# Nanobody variants against UPF0235 protein DPC56_07235

The target was UPF0235 protein DPC56_07235 from Methanobacteriales.

Target sequence: MGIREDSDGVLVDIEVSVGSSKFEIGDYNPWRERLEVKVKSPPSKGKANKELIKEFSNIFEKEVKIIHGIKSPYKTLRIKKINKSDFIKKLKLEKVIKRGSA

Starting nanobody, numbered sequentially along the chain: EVQLVESGGGLVQPGGSLRLSCAASGRTSDIYIMAWYRQAPGKGRELVAGITDVGITKYADSVKGRFTISRDNAKNTLYLQMNSLRPEDTAVYYCAARLLSSPPPPGLEPRPFDYWGQGTLVTVSS

Predicted starting complex, target first:
């Protein structure tokens, strides 16, 4: 699935839409296994990446890096020093992602 | 691992109904998505319907309003209720499962399903 954890934090696969009226972390698409993200930046590369790092770092209060897809709307972010459960809870994704079932 | 066994196929007249079942066994707690695919003679395999472990569903346009996918997590069983059947629905129907703990995703495209059943034949003919 597009949200994973390792010893260094959480990896999240995203799909980015540029030129939005506001920054928005949307819903998780279970079929494409990607978190939908809208950024304000125009389609000029580099600007969207800076906005993503800034906004995700502000939300989670952690270091954020783009580890894959620098030049693509399909990116992977690492958010350091968090776990998958806290990530899901912070973004209120419990409706779309089940954490351990009985 | 996971085994998937389909049942409920058969011969039915146009306008009729069938209910397909898929029993999952083995390491079923990791199953994230279950789906029905079908393959008609001379055609490729196509998605019919999918359902997540929290009940989010997806349907092919050709079956919307006629077919209903459902899942009983306690019984590890997937269902497909097929109503208002048409000759075009004639196909082998396959159950498929995608795990949470599968290998890393295949990049930009949705990764393939991890496990498949052997299929059950549905024939809609007068």
């Amino acid at each position: 699935m597009g949200i994973r954890e390792d010893s260094d934090g959480v990896l999240v696969d995203i799909e980015v839409s540029v030129g939005s009226s506001k920054f928005e972390i949307g819903d998780y698409n279970p079929w494409r296994e990607r978190l939908e993200v809208k950024v304000k930046s125009p389609p000029s590369k580099g600007k969207a990446n800076k906005e993503l790092i800034k906004e995700f770092s502000n939300i989670f209060e952690k270091e954020v890096k783009i580890i894959h897809g620098i030049k693509s709307p399909y990116k992977t972010l690492r958010i350091k020093k968090i776990n998958k459960s806290d990530f899901i809870k912070k973004l209120k994704l419990e409706k779309v992602i089940k954490r351990g079932s009985a | 691992e996971v085994q998937l066994v389909e049942s409920g196929g058969g011969l039915v007249q146009p306008g009729g109904s069938l209910r397909l079942s898929c029993a999952a066994s083995g390491r079923t707690s990791d199953i994230y998505i279950m789906a029905w695919y079908r393959q008609a003679p001379g055609k490729g395999r196509e998605l019919v319907a999918g359902i997540t472990d929290v009940g989010i569903t997806k349907y092919a346009d050709s079956v919307k309003g006629r077919f209903t996918i459902s899942r009983d997590n306690a019984k590890n069983t997937l269902y497909l209720q097929m109503n208002s059947l048409r000759p075009e629905d004639t196909a082998v129907y396959y159950c498929a499962a995608r795990l949470l703990s599968s290998p890393p995703p295949p990049g930009l495209e949705p990764r393939p399903f991890d496990y498949w059943g052997q299929g059950t034949l549905v024939t809609v003919s007068s």

All structures and outcomes here were computed, so "stronger" and "weaker" describe predictions rather than measured affinities.

## K58Y + R98K

With K58Y in CDR2 and R98K in CDR3, the nanobody was expected to be a weaker binder than the starting design. Originally, K58 lay against target W31, and R98 formed a salt bridge with target E33. The variant could not be placed reliably on the target, so contacts could not explain the loss. Neither mutation was kept.

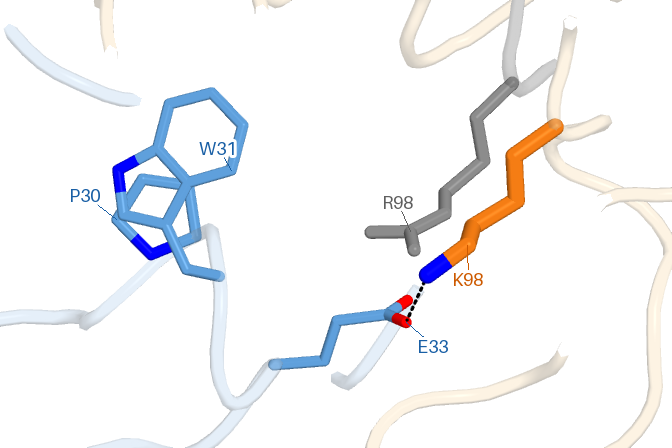
R98K near target P30, W31 and E33, with the old side chain gray, the new one orange and target residues blue. These views use one predicted model apiece and draw its polar contacts as dashes; the description keeps to bonds found in a majority of the models.

## R111I

R111I in CDR3 was expected to give a stronger binder and was carried forward. Arginine had rested against target E33 and formed a salt bridge with it, whereas isoleucine contacted both R32 and E33. Binder Y32 also reached target M1, and binder L100 gained a backbone hydrogen bond with M1. Compact nonpolar packing may have suited this spot better than a positive charge beside target R32.

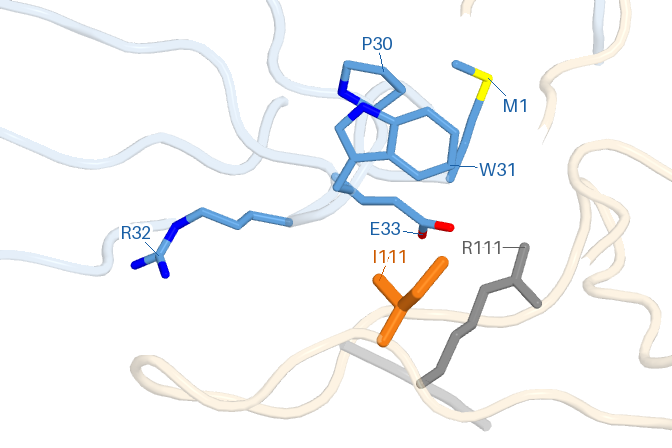
R111I with target M1, P30, W31, R32 and E33.

## V54A

The CDR2 mutation V54A left expected binding about level with the best design so far and was not adopted. Alanine only grazed target V96 and K98, which valine had packed against, while binder D53 gained a hydrogen bond to target S101. Either the valine contributed little or the new bond compensated.

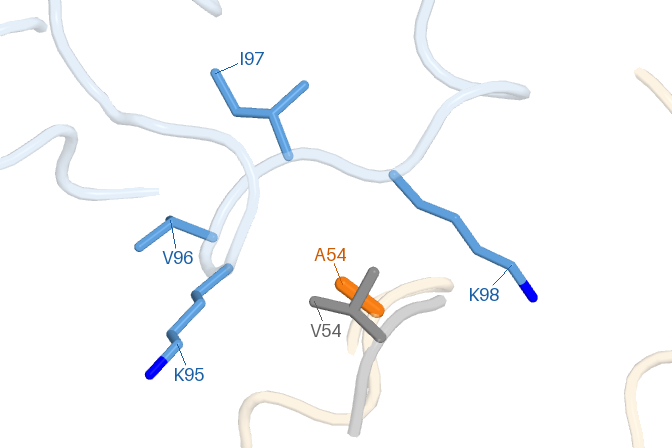
V54A beside target K95, V96, I97 and K98.

## K58N + P104V

A stronger binder was expected from K58N + P104V, and both mutations were retained. In CDR2, asparagine preserved the lysine's contact with target W31. In CDR3, proline had touched target D13, while valine lay against M1, E33 and R34. Either the altered packing or the removal of a positive charge could have helped.

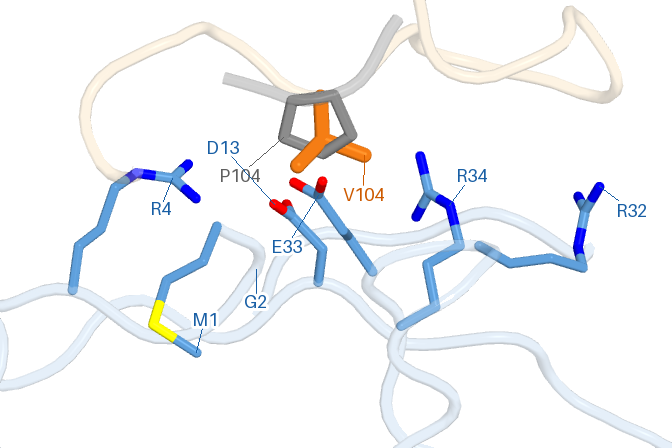
P104V among target M1, D13, E33 and R34.

## R98Y + P106N

The design carrying R98Y + P106N, both in CDR3, was expected to be a far weaker binder and was dropped. It had no dependable modelled pose. Tyrosine could not reproduce the arginine's salt bridge with target E33, whereas P106 had only skimmed target R34, H68 and Y74. That made position 98 the likelier cause, although it was not changed alone.

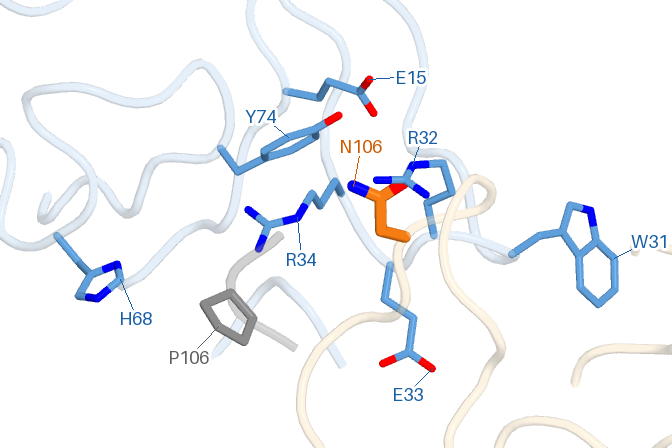
P106N laid onto the earlier design's pose, near target R34, H68 and Y74.

## P106Y + L108P

Together, P106Y and L108P in CDR3 were expected to make a stronger binder, which became the best design so far. Tyrosine settled against target H68, which proline had scarcely reached. P108 kept the leucine's contact with target Y74 and added a backbone hydrogen bond to target R32. Aromatic packing and a stiffer loop were both plausible contributors.

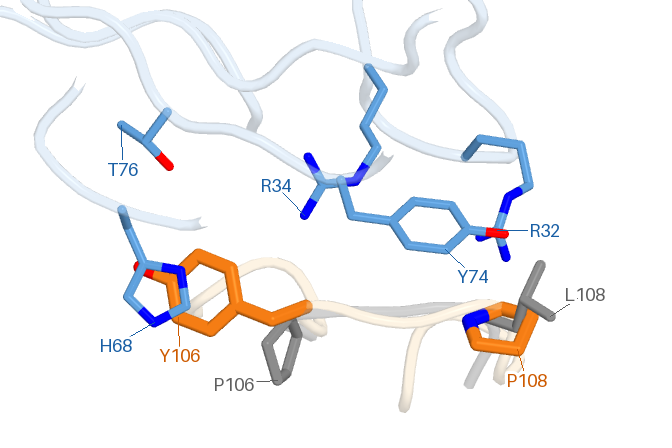
P106Y + L108P with target R32, R34, H68 and Y74.

## S102F

S102F in CDR3 produced what was expected to be a weaker binder, so serine stayed. Both side chains made only glancing contact with target M1. The large hydrophobic ring found no new partner, but the contacts did not explain the decline.

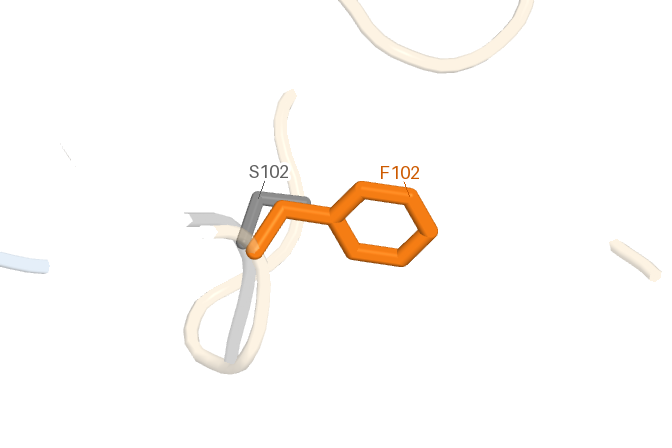
S102F, with no target residue close enough to be drawn.

## D53K

Reversing a CDR2 charge with D53K was expected to yield a weaker binder, and the mutation was discarded. Aspartate had lain against target K98, while lysine met target G100. Binder V54 lost target V96 and gained R99, and binder R98 added packing against target E33. A positive side chain probably fitted poorly beside the target's basic K98 and R99.

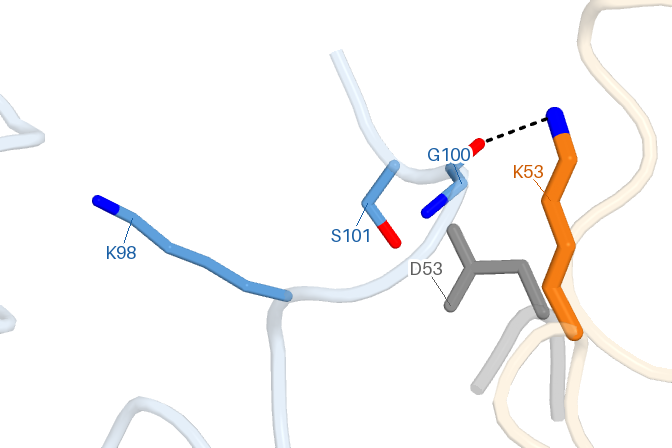
D53K near target K98, G100 and S101.

## R98N + L100Y

A much weaker binder was expected when R98N and L100Y were combined in CDR3, and neither was kept. R98 had supplied the salt bridge to target E33. L100 had contacted target M1 and S101, with a backbone hydrogen bond to M1. No reliable pose emerged, as in both earlier designs that replaced R98. This pattern suggested a need for arginine, although each design carried a second mutation.

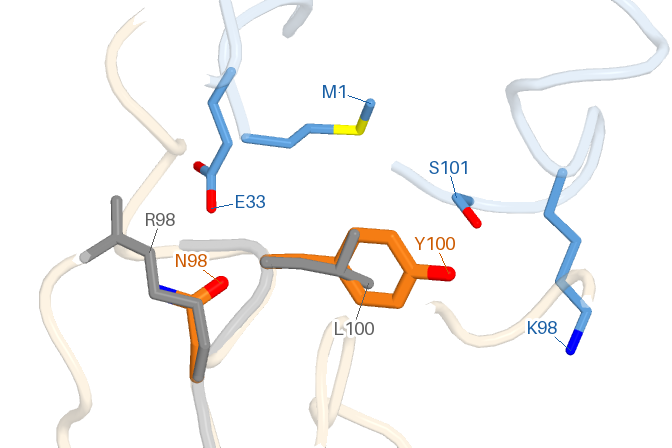
R98N + L100Y laid onto the earlier design's pose, with target M1, E33, K98 and S101.

## T57N + P108R

With T57N in CDR2 and P108R in CDR3, the design was expected to bind about as well as the best design so far, which stayed in place. Position 57 remained at the fringe of target W31. R108 maintained packing against target Y74 but lost the backbone hydrogen bond to target R32, suggesting that neither this bond nor the proline was essential.

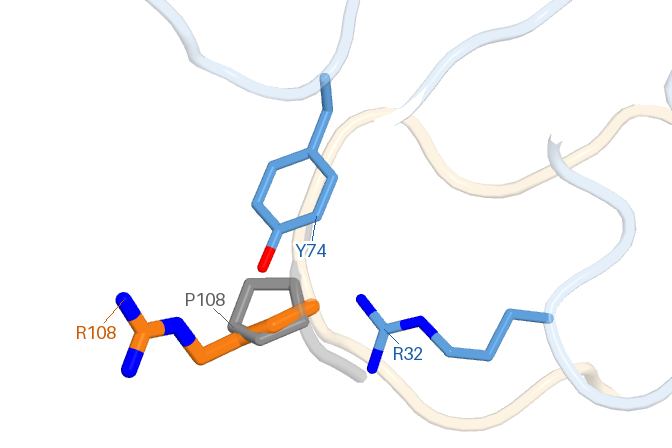
P108R beside target R32 and Y74.

## V104P

Restoring the CDR3 proline with V104P made no appreciable difference to expected binding, and valine was retained. Both residues contacted target E33 and R34, but proline touched G2 and D13 instead of M1. Binder S102 gained a backbone hydrogen bond with target M1, and binder R98 packed against target E33. Valine thus seemed unnecessary in this background, hinting that K58N had mattered in their earlier pairing.

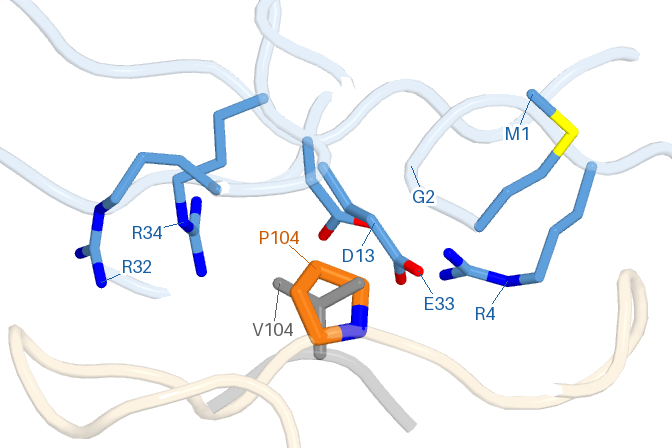
V104P among target M1, G2, D13, E33 and R34.

## G50W + Y106T

The G50W + Y106T design was expected to be a far weaker binder and was set aside. G50 in CDR2 had just brushed target W31, and Y106 in CDR3 had rested on target H68. Neither replacement held a steady contact. The nanobody shifted, and its T52 and N58 both lost target W31. Crowding by tryptophan, loss of the tyrosine ring, or both could have displaced it.

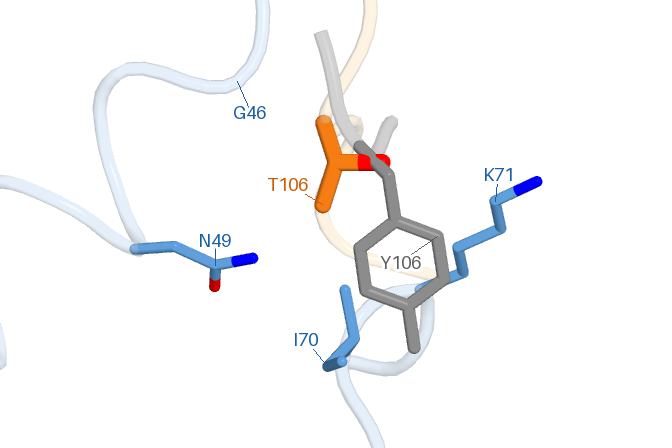
Y106T with the old binder laid onto the new pose, near target G46, N49, I70 and K71.

## Y32N + D53F

Pairing Y32N in CDR1 with D53F in CDR2 was expected to give a much weaker binder, so both were rejected. Y32 had packed against target M1 and E33, but asparagine hardly reached E33. Phenylalanine found no stable partner in place of the aspartate's contact with target K98. Binder V54 lost target V96 and K98, and binder V104 lost target M1, although binder I56 gained target P30 and W31. This spreading loss of packing probably contributed, but could not be assigned to either mutation.

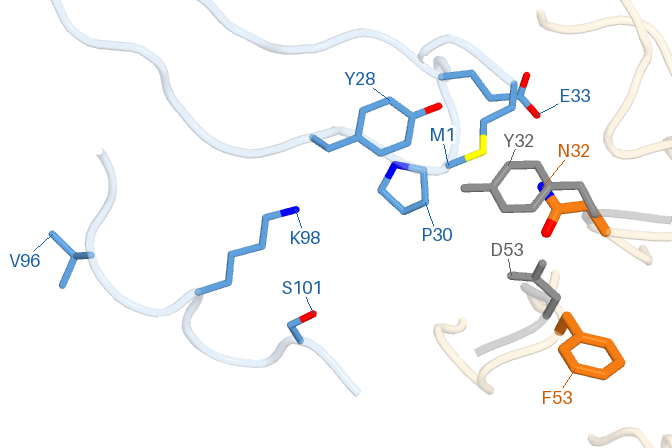
Y32N + D53F with target M1, P30, E33, V96 and K98.

## T52V + V104Y

T52V + V104Y was expected to make a far weaker binder and was not carried forward. In CDR2, valine kept the threonine's contacts with target P30 and W31. In CDR3, Y104 traded target M1 for D13, still touched E33 and R34, and hydrogen-bonded to R34 and the backbone of R32 and E33. Binder R98 also added packing against target E33. These contacts did not explain the result, though losing the threonine hydroxyl or accommodating a bulky tyrosine may have been costly.

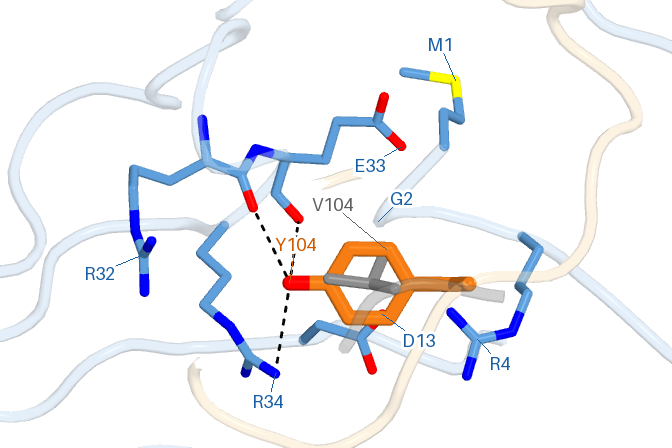
V104Y among target M1, D13, R32, E33 and R34.

## L100V

An about equally strong binder was expected from L100V in CDR3, and leucine stayed. The shorter valine lost target S101 but preserved both the packing and the backbone hydrogen bond with target M1. Reaching S101 therefore appeared dispensable.

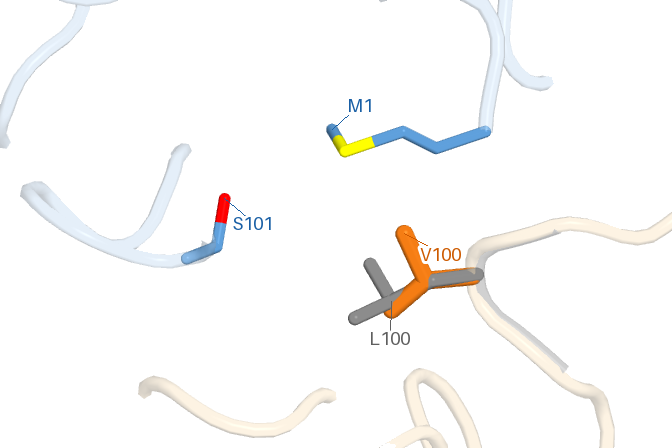
L100V beside target M1 and S101.

## Y106W + G107A

The adjacent CDR3 mutations Y106W + G107A were expected to produce a weaker binder and were dropped. Tryptophan kept the contact with target H68 and extended to G69 and Y74. Alanine also touched target Y74, but binder positions 107 and 108 both lost their backbone hydrogen bonds to target R32. Glycine may have allowed a loop shape that alanine disfavored, or the larger ring may have moved the loop.

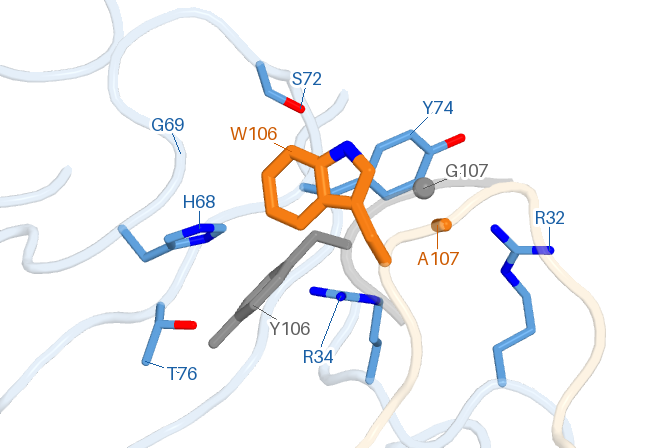
Y106W + G107A with target R32, H68, G69 and Y74.

## Y106P + E109P

With Y106P + E109P in CDR3, the nanobody was expected to be a weaker binder, and neither proline was adopted. P106 lost target H68 and only grazed R34. P109 lay against target R32 and Y74, but the backbone hydrogen bonds from binder positions 108 and 109 to R32 disappeared, as did binder V104's contact with target R34. New contacts from binder R98 to target E33 and binder S102 to target M1 apparently did not compensate. The added prolines may have overconstrained the loop.

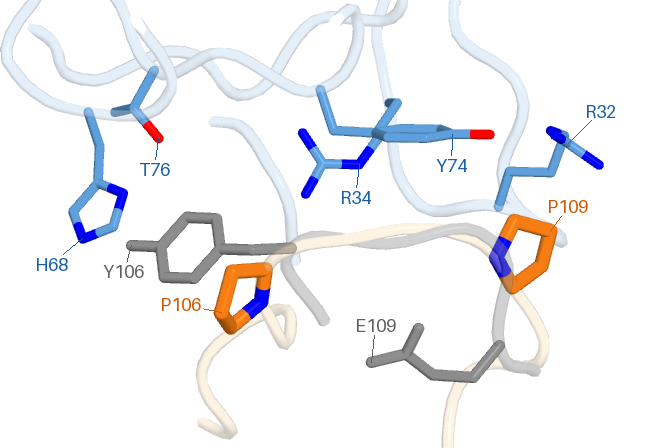
Y106P + E109P with target R32, R34, H68 and Y74.

## T57S

Expected binding was essentially unchanged by T57S in CDR2, which was not kept. Threonine and serine each barely reached target W31, consistent with a peripheral position where the methyl group mattered little.

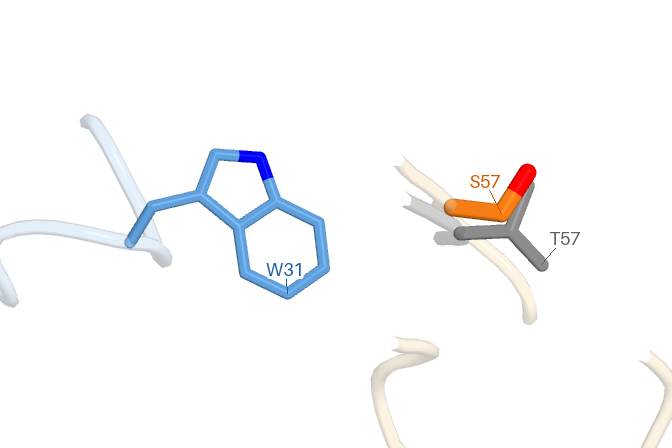
T57S near target W31.

## I56V

The I56V design was expected to be neither a stronger nor a weaker binder than the best design so far, and did not replace it. This CDR2 isoleucine had only brushed target P30, W31 and K95. Valine packed against target V96, with no evident benefit.

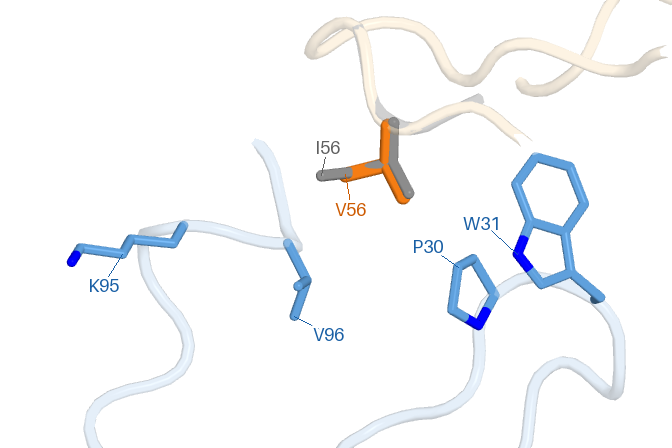
I56V with target P30, W31, K95 and V96.

## K58N + P104V + P106Y + L108P + R111I

The best design overall carried these five mutations. It was expected to be a far stronger binder than the starting nanobody, and its interface was predicted with confidence.

Final sequence: EVQLVESGGGLVQPGGSLRLSCAASGRTSDIYIMAWYRQAPGKGRELVAGITDVGITNYADSVKGRFTISRDNAKNTLYLQMNSLRPEDTAVYYCAARLLSSPVPYGPEPIPFDYWGQGTLVTVSS

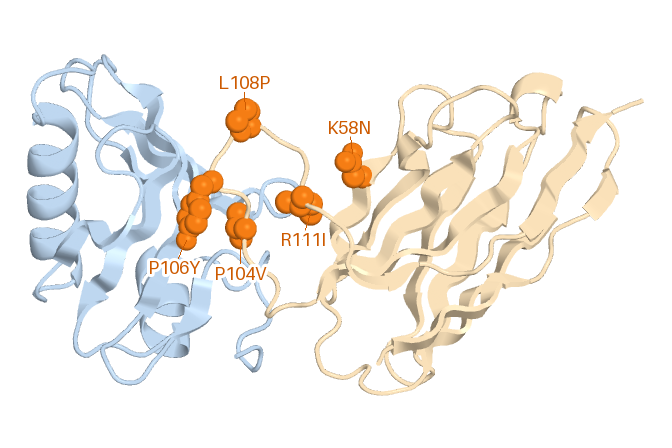
The whole final complex, with the target pale blue, the binder pale orange and side chains that differ from the start as orange spheres.

The predictions favored a binder centered on target P30 through R34, together with M1. Around target E33, they favored arginine at binder position 98 for the salt bridge, nonpolar isoleucine at 111 and probably tyrosine at 32. Leucine or valine at binder position 100 held target M1, and compact valine or proline suited 104. Binder I33, T52 and N58 covered target W31. Binder Y106 and P108 met target H68 and Y74, while the CDR3 backbone bonded to target R34 from position 105 and to R32 from 107 through 109. Near target K98, aspartate was preferred to lysine at binder position 53.

The predictions tolerated the changes tried at binder positions 54, 56 and 57, as well as arginine at 108, but disfavored phenylalanine at 102. With less certainty, because the mutations came in pairs, they argued against replacing binder R98, Y32, T52 or Y106, adding bulky rings at 50, 53, 100 or 104, and restricting the backbone at 107 or 109. Extra contacts alone did not ensure stronger predicted binding.